The target was a PadR N-terminal domain-containing transcription regulator from Actinomycetes, possibly a single domain of it: MLALLHERPMHGYEMIQELEQRTGGIWRPSPGSVYPTLQLLEDEGLIVAEESGGRKRFVLTDAGRPEAEAAAQNAPWQEYGAENVSQAQEFRDAAIGIMDALRQVGFNGTSEQRAQALEVLTETRRKLYAILAD

The starting design was an 80-residue minibinder: SREGARAALELWSAFFQIFLEVAERVLEKLARAARESGGGDEEIRRKRRRSKALFPLMKFVMIDQLFDLLREIRRRLRNE

Here is the predicted structure of the unmutated complex.
Amino acid sequence: MLALLHERPMHGYEMIQELEQRTGGIWRPSPGSVYPTLQLLEDEGLIVAEESGGRKRFVLTDAGRPEAEAAAQNAPWQEYGAENVSQAQEFRDAAIGIMDALRQVGFNGTSEQRAQALEVLTETRRKLYAILAD
Amino acid sequence: SREGARAALELWSAFFQIFLEVAERVLEKLARAARESGGGDEEIRRKRRRSKALFPLMKFVMIDQLFDLLREIRRRLRNE
Repeated sequence: MLALLHERPMHGYEMIQELEQRTGGIWRPSPGSVYPTLQLLEDEGLIVAEESGGRKRFVLTDAGRPEAEAAAQNAPWQEYGAENVSQAQEFRDAAIGIMDALRQVGFNGTSEQRAQALEVLTETRRKLYAILAD
Repeated sequence: SREGARAALELWSAFFQIFLEVAERVLEKLARAARESGGGDEEIRRKRRRSKALFPLMKFVMIDQLFDLLREIRRRLRNE
């Protein structure tokens, strides 16, 4: 978020749109995650909110400028080829699907089902490390 | 329930830890390959740049899912 504010002041909704567009749809943060993060940055004195047409627009403070500059240089939205974006979207969708399944097992599963899910994760870790050894 | 909430958080945390470990290993492997290739391997450099961009994005996606999970936990505990 600081990387975006390095470019210009933005409303929270603009940041959501920019993050989605710049990441090719890989990351579209929810208002439920964006606004708490902005509040944290404001509490640390890195940004301030200002009123503009009945909406809050967030602006860097002097203390926030160096951090925003560093974030802009390391911004995760880099060039993606069409195939690379598609592969990244597939990876994201798989990760979200796994996290949703784990959430369901955690809330709705029996103690046995929860233990089985942990064993599945442990085996997945082992298999991924085996792949990386190649 | 509180037990279900704890279980959901533990499962998410285990998956997040696996992601962080694998991502670190992939980046180390690509960095080593880039040093050993001697500069003519533009594909390795491209893969390294893309992985350096992808893994932080995925971390943000997973953290966003954590916020959703925390909201669901708060809602369930309020109703109990």

The site was largely helical. Binder helix 1 lay along a hydrophobic stretch of the target that included Met99, Leu102, Leu118, Leu121 and Leu132. Binder helix 2 ran from target Pro76 and Tyr80, past Trp27 and Met99, to Phe107. The structures described here, like every gain, loss or lack of change in binding, were computed rather than measured. All mutations were made in the binder, each round building on the current lead, initially the starting design.

The first round combined Gly4His, Asp64Ile and Phe67Asn and gave a poorer predicted binder. Binder Asp64 had hydrogen-bonded to target Ser30 and Ser33, whereas isoleucine could only pack against target Trp27, Ser33 and Thr37. Binder Asn67 lost the phenylalanine's contact with target Ser33, while His4 settled against target Phe107. The missing hydrogen bonds may have contributed.

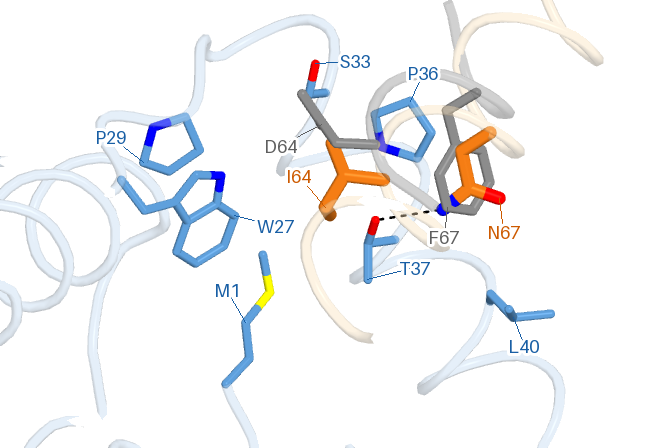
Asp64Ile and Phe67Asn near target Trp27, Ser33 and Thr37, with old side chains gray, new ones orange and target residues blue. Throughout, dashed lines are the polar contacts of just the one model drawn; only those that persist from model to model count as bonds in the text.

Arg50Ser, Gln65Phe and Arg76Tyr together were predicted to be neutral. Binder position 65 exchanged a hydrogen bond to target Arg103 for packing against Asp100 and Arg103, while still touching Met99. Position 76 let go of target Phe107, and position 50 had hardly been engaged. Small gains and losses may have cancelled.

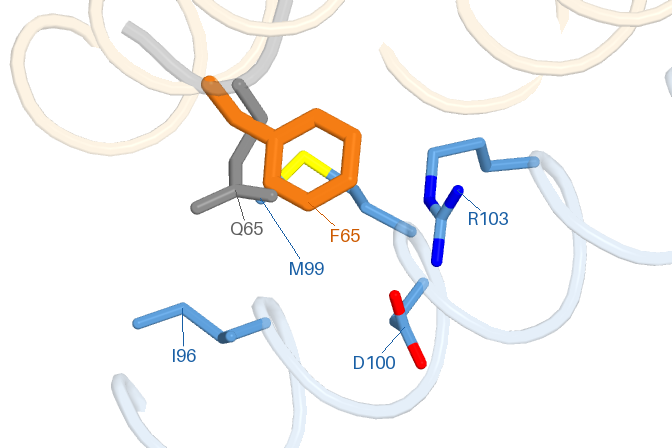
Gln65Phe beside target Met99, Asp100 and Arg103.

With Ile18Tyr and Ala53Asp, the design was expected to be a much weaker binder. The tyrosine kept contact with target Leu121 and Arg125 and added a hydrogen bond to Thr122. The aspartate stayed on target Tyr80 but lost the alanine's contact with Pro76. Burying a charge against these rings was plausibly costly, although the bulkier tyrosine could also have been responsible.

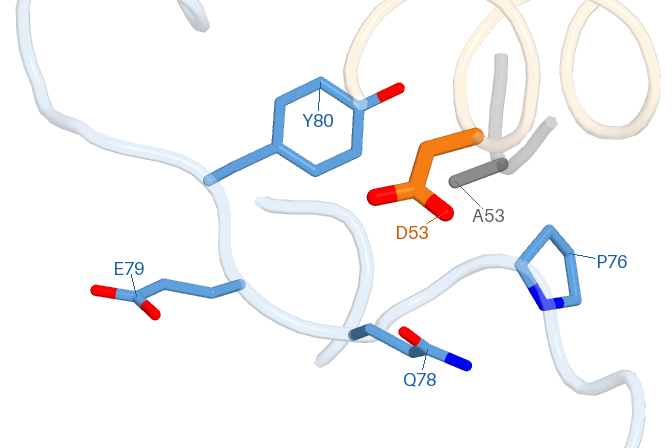
Ala53Asp near target Pro76, Glu79 and Tyr80.

Leu54Phe and Leu57Ile left predicted binding about the same. The phenylalanine reached beyond target Ala88 to Tyr80 and Phe91, and the isoleucine kept the leucine's partners, target Thr23, Ile26, Pro76 and Tyr80. Broader contact brought no evident benefit.

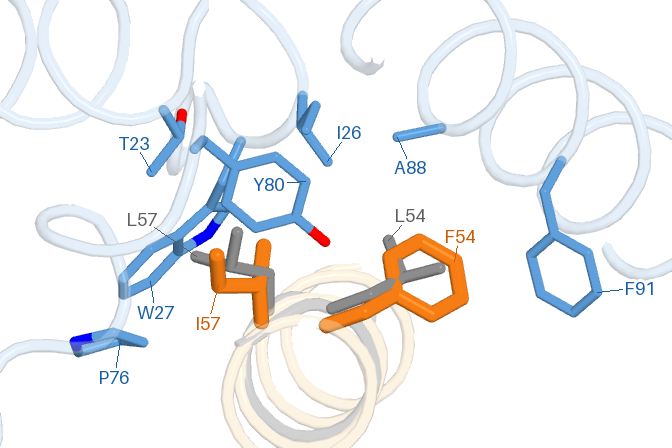
Leu54Phe and Leu57Ile among target Ile26, Pro76, Tyr80 and Phe91.

The pair Ala8Glu and Glu21Asp was predicted to diminish binding sharply, and no reliable model of the complex emerged. In the current lead, Ala8 fitted against target Gly106 and Phe107, while binder Glu21 formed a salt bridge with target Arg125 and a hydrogen bond with Tyr129. Glutamate may have been too large for the first spot, or aspartate too short for the second.

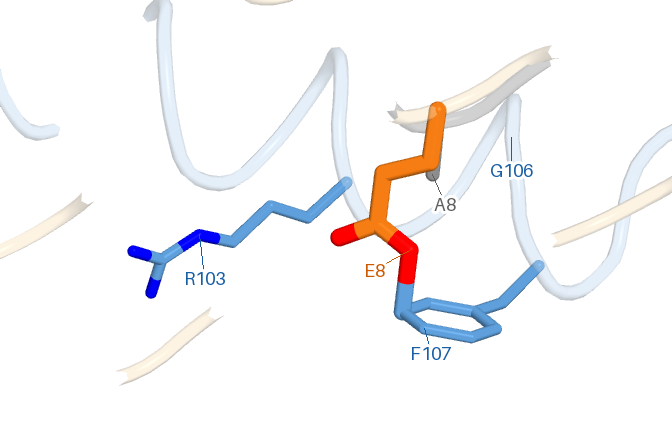
Ala8Glu beside target Gly106 and Phe107.

Ile44Leu with Leu54Phe was predicted to bind about as well as the current lead. Binder position 44 made no lasting target contact with either side chain. The phenylalanine again spread over target Tyr80, Ala88 and Phe91, suggesting that this patch had room for a ring without needing one.

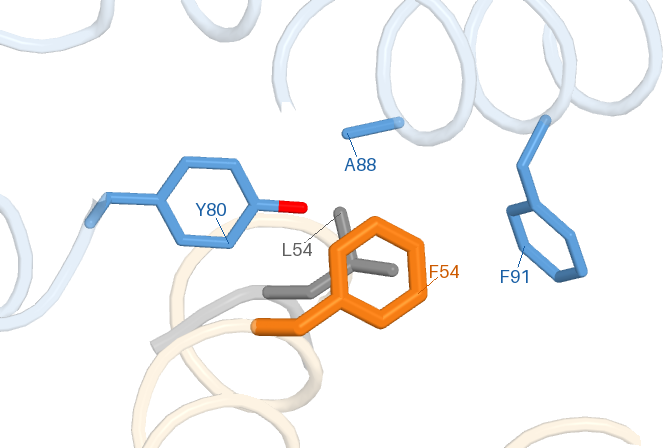
Leu54Phe with target Tyr80, Ala88 and Phe91.

Met62Val and Phe67Trp came next and were predicted to be deleterious. Valine still touched target Met99, and tryptophan reached target Pro36 as well as Ser33. Elsewhere, however, binder Phe15 lost target Leu121 and binder Phe19 lost target Phe91. A short, branched valine, which suits helices less well than methionine, may have disturbed the surrounding packing.

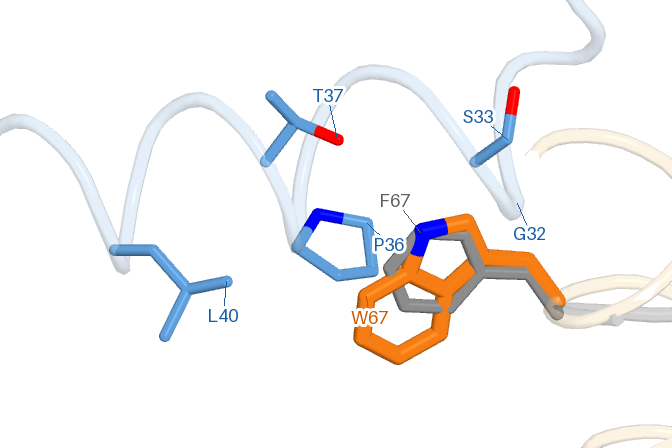
Phe67Trp near target Ser33 and Pro36.

A round of Ala8Leu, Lys29Tyr and Arg76Leu produced a far poorer predicted binder, whose placement on the target was uncertain. The original lysine had hydrogen-bonded to the backbone of target Leu132, and the arginine had rested on target Phe107. As with glutamate earlier, a larger residue at binder position 8 may have crowded target Gly106, though neither substitution was tested alone.

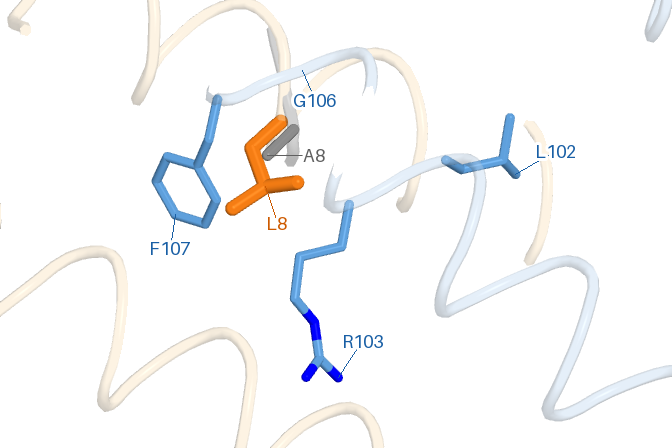
Ala8Leu, laid onto the earlier design's pose, near target Gly106 and Phe107.

Glu21Trp, Arg49Thr and Glu72Trp yielded a design predicted to bind far worse, with no trustworthy bound arrangement. The original Arg49 had no stable partner, and binder Glu72 had leaned on target Phe107. Tryptophan at position 21 could not preserve the salt bridge to target Arg125, so both replacements tried there hinted that glutamate's charge and reach mattered.

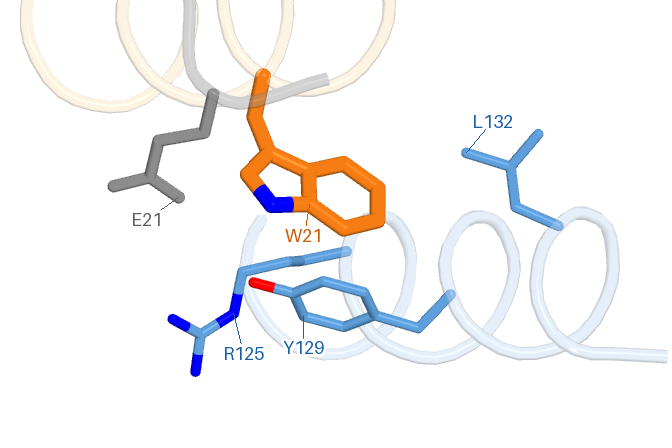
Glu21Trp beside target Arg125 and Tyr129.

Gly4Ile and Leu11Lys were predicted to be strongly deleterious, and the binder could not be placed with confidence. Its Leu11 had nestled among target Leu102, Val105, Ala117 and Leu118. Lysine would have brought a charge into this nonpolar pocket, a likely penalty, while isoleucine added bulk where glycine had only grazed the target.

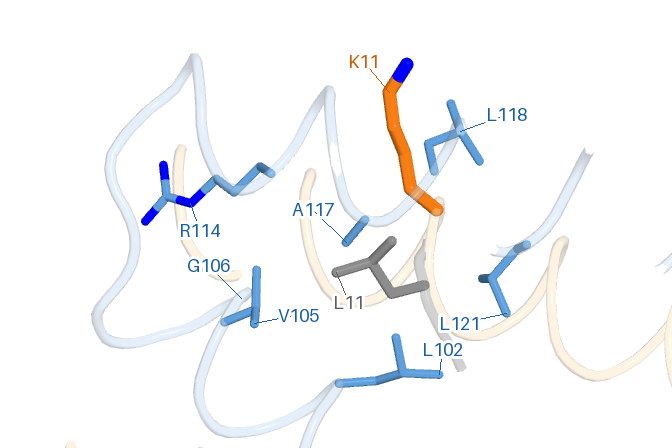
Leu11Lys, laid onto the earlier design's pose, among target Leu102, Val105, Ala117 and Leu118.

At the same positions, Gly4Tyr and Leu11Tyr were expected to make a much weaker binder, again without a dependable model of the complex. Tyrosine is uncharged, so charge alone could not explain both rounds. The pocket may have excluded large or polar groups, or position 4 may have needed to stay small.

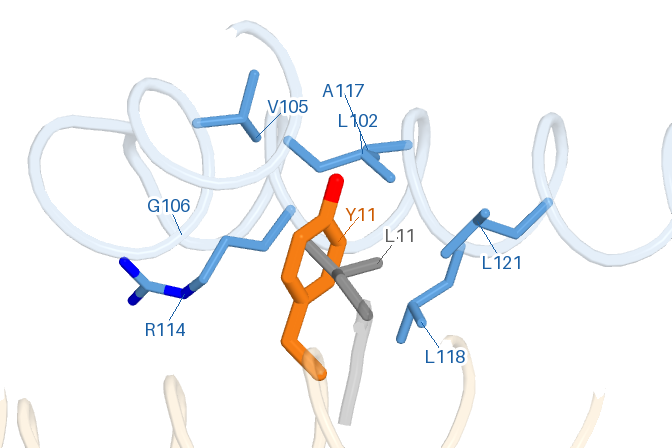
Leu11Tyr among target Leu102, Val105, Ala117 and Leu118.

Arg25Ala and Met62Phe were predicted to boost binding, and this variant became the current lead. Alanine gave up most of the arginine's packing against target Tyr129 and Leu132, while phenylalanine kept the methionine's partner, target Met99. A rigid ring may have filled that space better, or alanine may have steadied helix 1, but the contacts did not explain the gain.

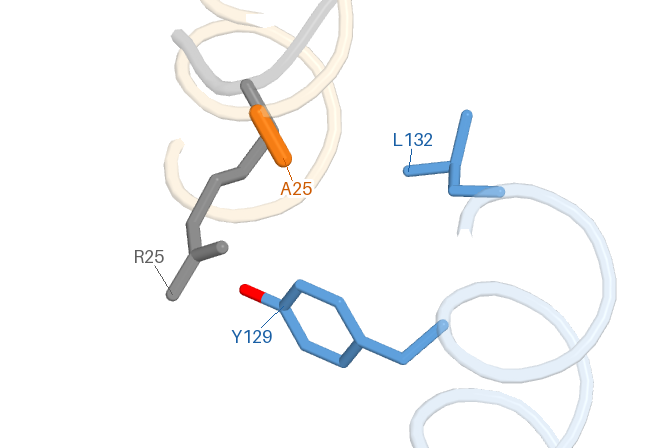
Arg25Ala beside target Tyr129 and Leu132.

On this background, Trp12Phe and Gln65Tyr were predicted to have little effect. The smaller ring at position 12 still met target Met99. The glutamine had touched target Ile96 and Met99, whereas tyrosine lay against Met99, Asp100 and Arg103 and hydrogen-bonded to the first two. Those bonds may merely have repaid the cost of displacing water, or offset the loss of tryptophan.

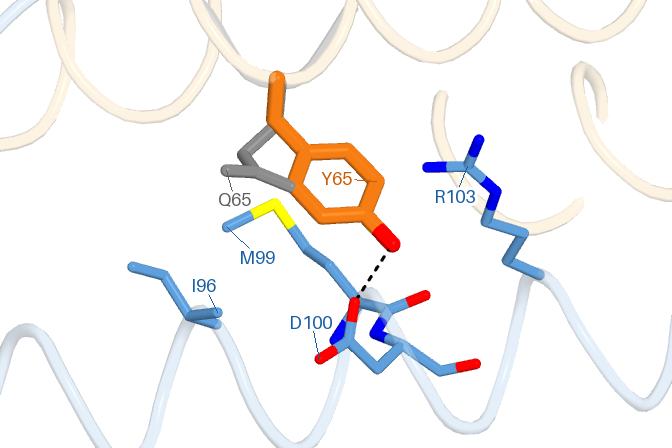
Gln65Tyr near target Met99, Asp100 and Arg103.

Leu54Phe and Leu57Ile were then tried on the current lead and gave a comparable predicted binder. Position 54 shifted from target Tyr80 to Ala88 and Phe91, and position 57 retained its partners. Either branching pattern seemed acceptable in the hydrophobic side chain at 57.

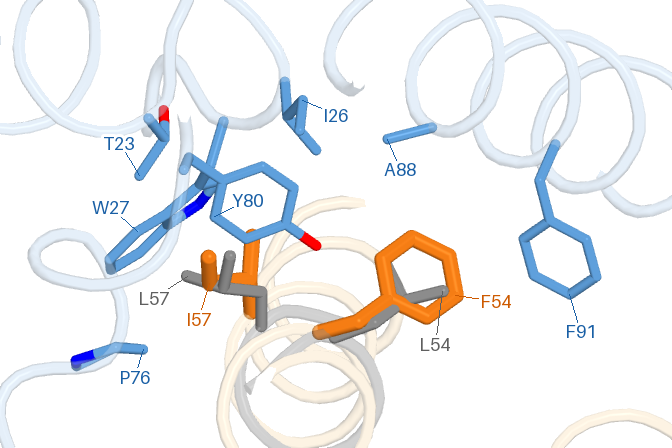
Leu54Phe and Leu57Ile with target Ile26, Tyr80, Ala88 and Phe91.

Ala23Pro, Ala25Arg and Ile44Leu were predicted to diminish binding greatly, leaving the bound geometry unresolved. Arginine merely restored the starting residue, and Ile44Leu had appeared in a neutral round. Suspicion therefore fell on proline, which lacks the backbone hydrogen that a helix needs and could have bent helix 1, even from a position with no regular target contact.

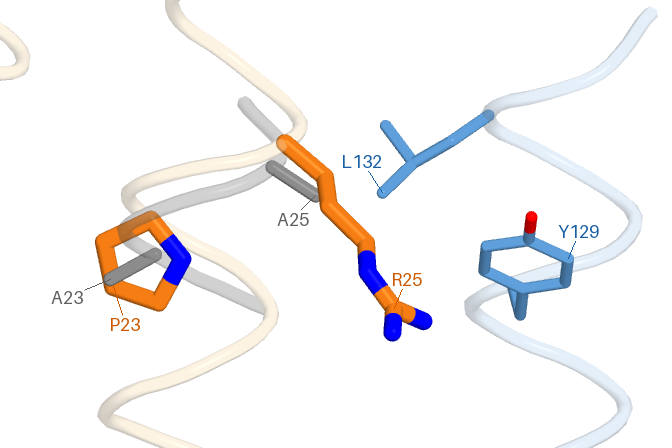
Ala23Pro and Ala25Arg with target Tyr129 and Leu132.

After Phe15Leu and Lys29Glu, the design was predicted to bind worse. Binder Phe15 had spanned target Ala95, Ile98, Met99, Leu102 and Leu121, but leucine no longer reached Ala95 or Leu121. Glutamate lost the lysine's hydrogen bond to the backbone of target Leu132. Either an underfilled hydrophobic patch or the missing donor could have accounted for the decline.

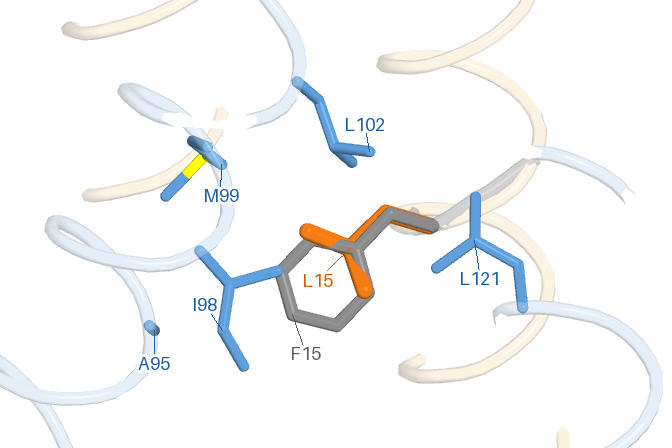
Phe15Leu among target Ala95, Ile98, Met99, Leu102 and Leu121.

Leu54Phe, Ile63Lys and Gln65Tyr were together predicted to be beneficial, and all were carried forward. Phenylalanine contacted target Ala88 and Phe91, and tyrosine hydrogen-bonded to target Asp100, Arg103 and the Met99 backbone. Both mutations had previously appeared in neutral rounds. Position 63 had no consistent target contact before or after, so lysine may simply have suited an exposed surface, but no single mutation could be credited.

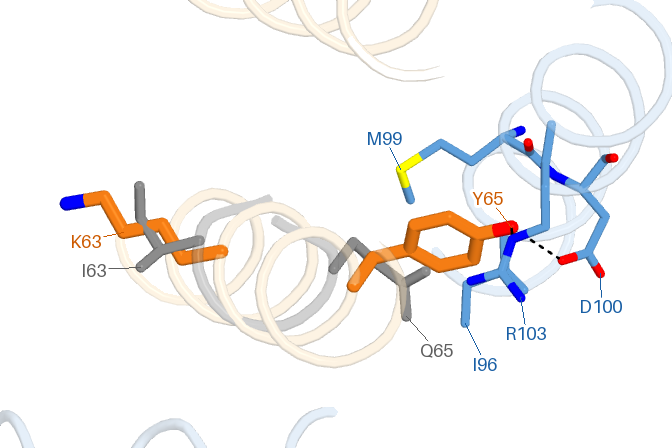
Gln65Tyr and Ile63Lys with target Met99, Asp100 and Arg103.

Phe60Gly and Phe67Ala made a better predicted binder and were kept. Glycine only brushed target Trp27, where the ring had packed, and alanine gave up contact with target Gly32 and Ser33. Meanwhile, binder Leu57 regained target Ile26. Removing bulk beside this target loop may have let helix 2 settle, though the contacts offered little explanation.

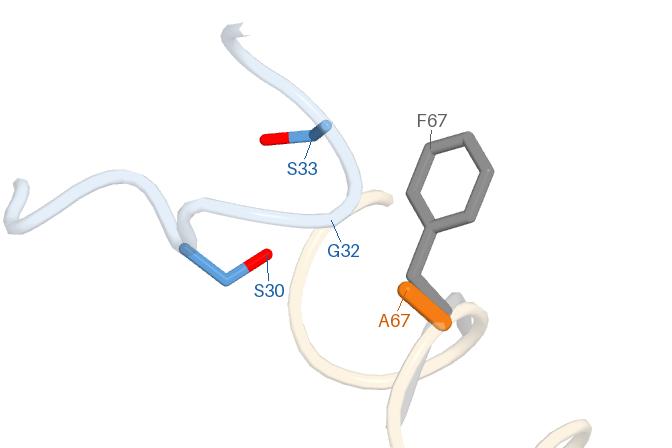
Phe67Ala near target Ser30, Gly32 and Ser33.

That design was the best overall and was expected to be a far stronger binder than the start. It carried Arg25Ala, Leu54Phe, Phe60Gly, Met62Phe, Ile63Lys, Gln65Tyr and Phe67Ala: SREGARAALELWSAFFQIFLEVAEAVLEKLARAARESGGGDEEIRRKRRRSKAFFPLMKGVFKDYLADLLREIRRRLRNE

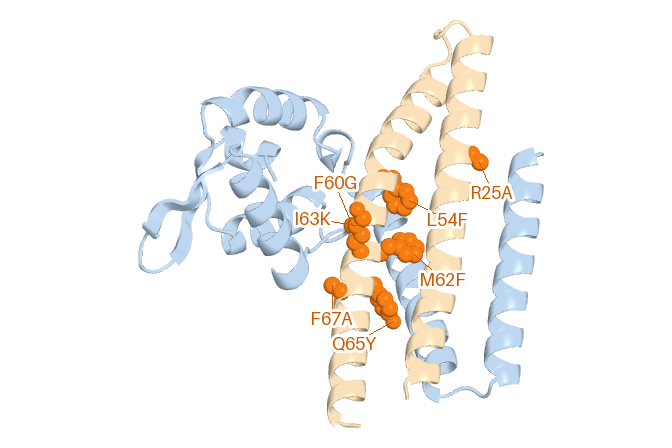
The final complex, with the target pale blue, the binder pale orange and side chains that differ from the start as orange spheres.

On helix 1, the predictions favored keeping a closely fitted hydrophobic face: a small Ala8 against target Gly106 and Phe107, an aliphatic Leu11 in the pocket around target Val105, and an aromatic Phe15 reaching from target Ala95 to Leu121. Beside these, they favored glutamate at 21 for target Arg125 and lysine at 29 for the backbone of target Leu132.

On helix 2, they accepted leucine or phenylalanine at 54 and leucine or isoleucine at 57. The favored combinations placed phenylalanine at 62 on target Met99, tyrosine at 65 beside target Asp100, lysine at 63 off the interface, and small residues at 60 and 67 near the target's Trp27 to Ser33 segment.

Because mutations always came in groups, the cautions remained inferences. The predictions argued against bulk at binder positions 4 and 8, charged or bulky polar groups at 11, a smaller residue at 15, replacing the glutamate at 21, an acid at 53, a nonpolar residue at 64, and proline within helix 1.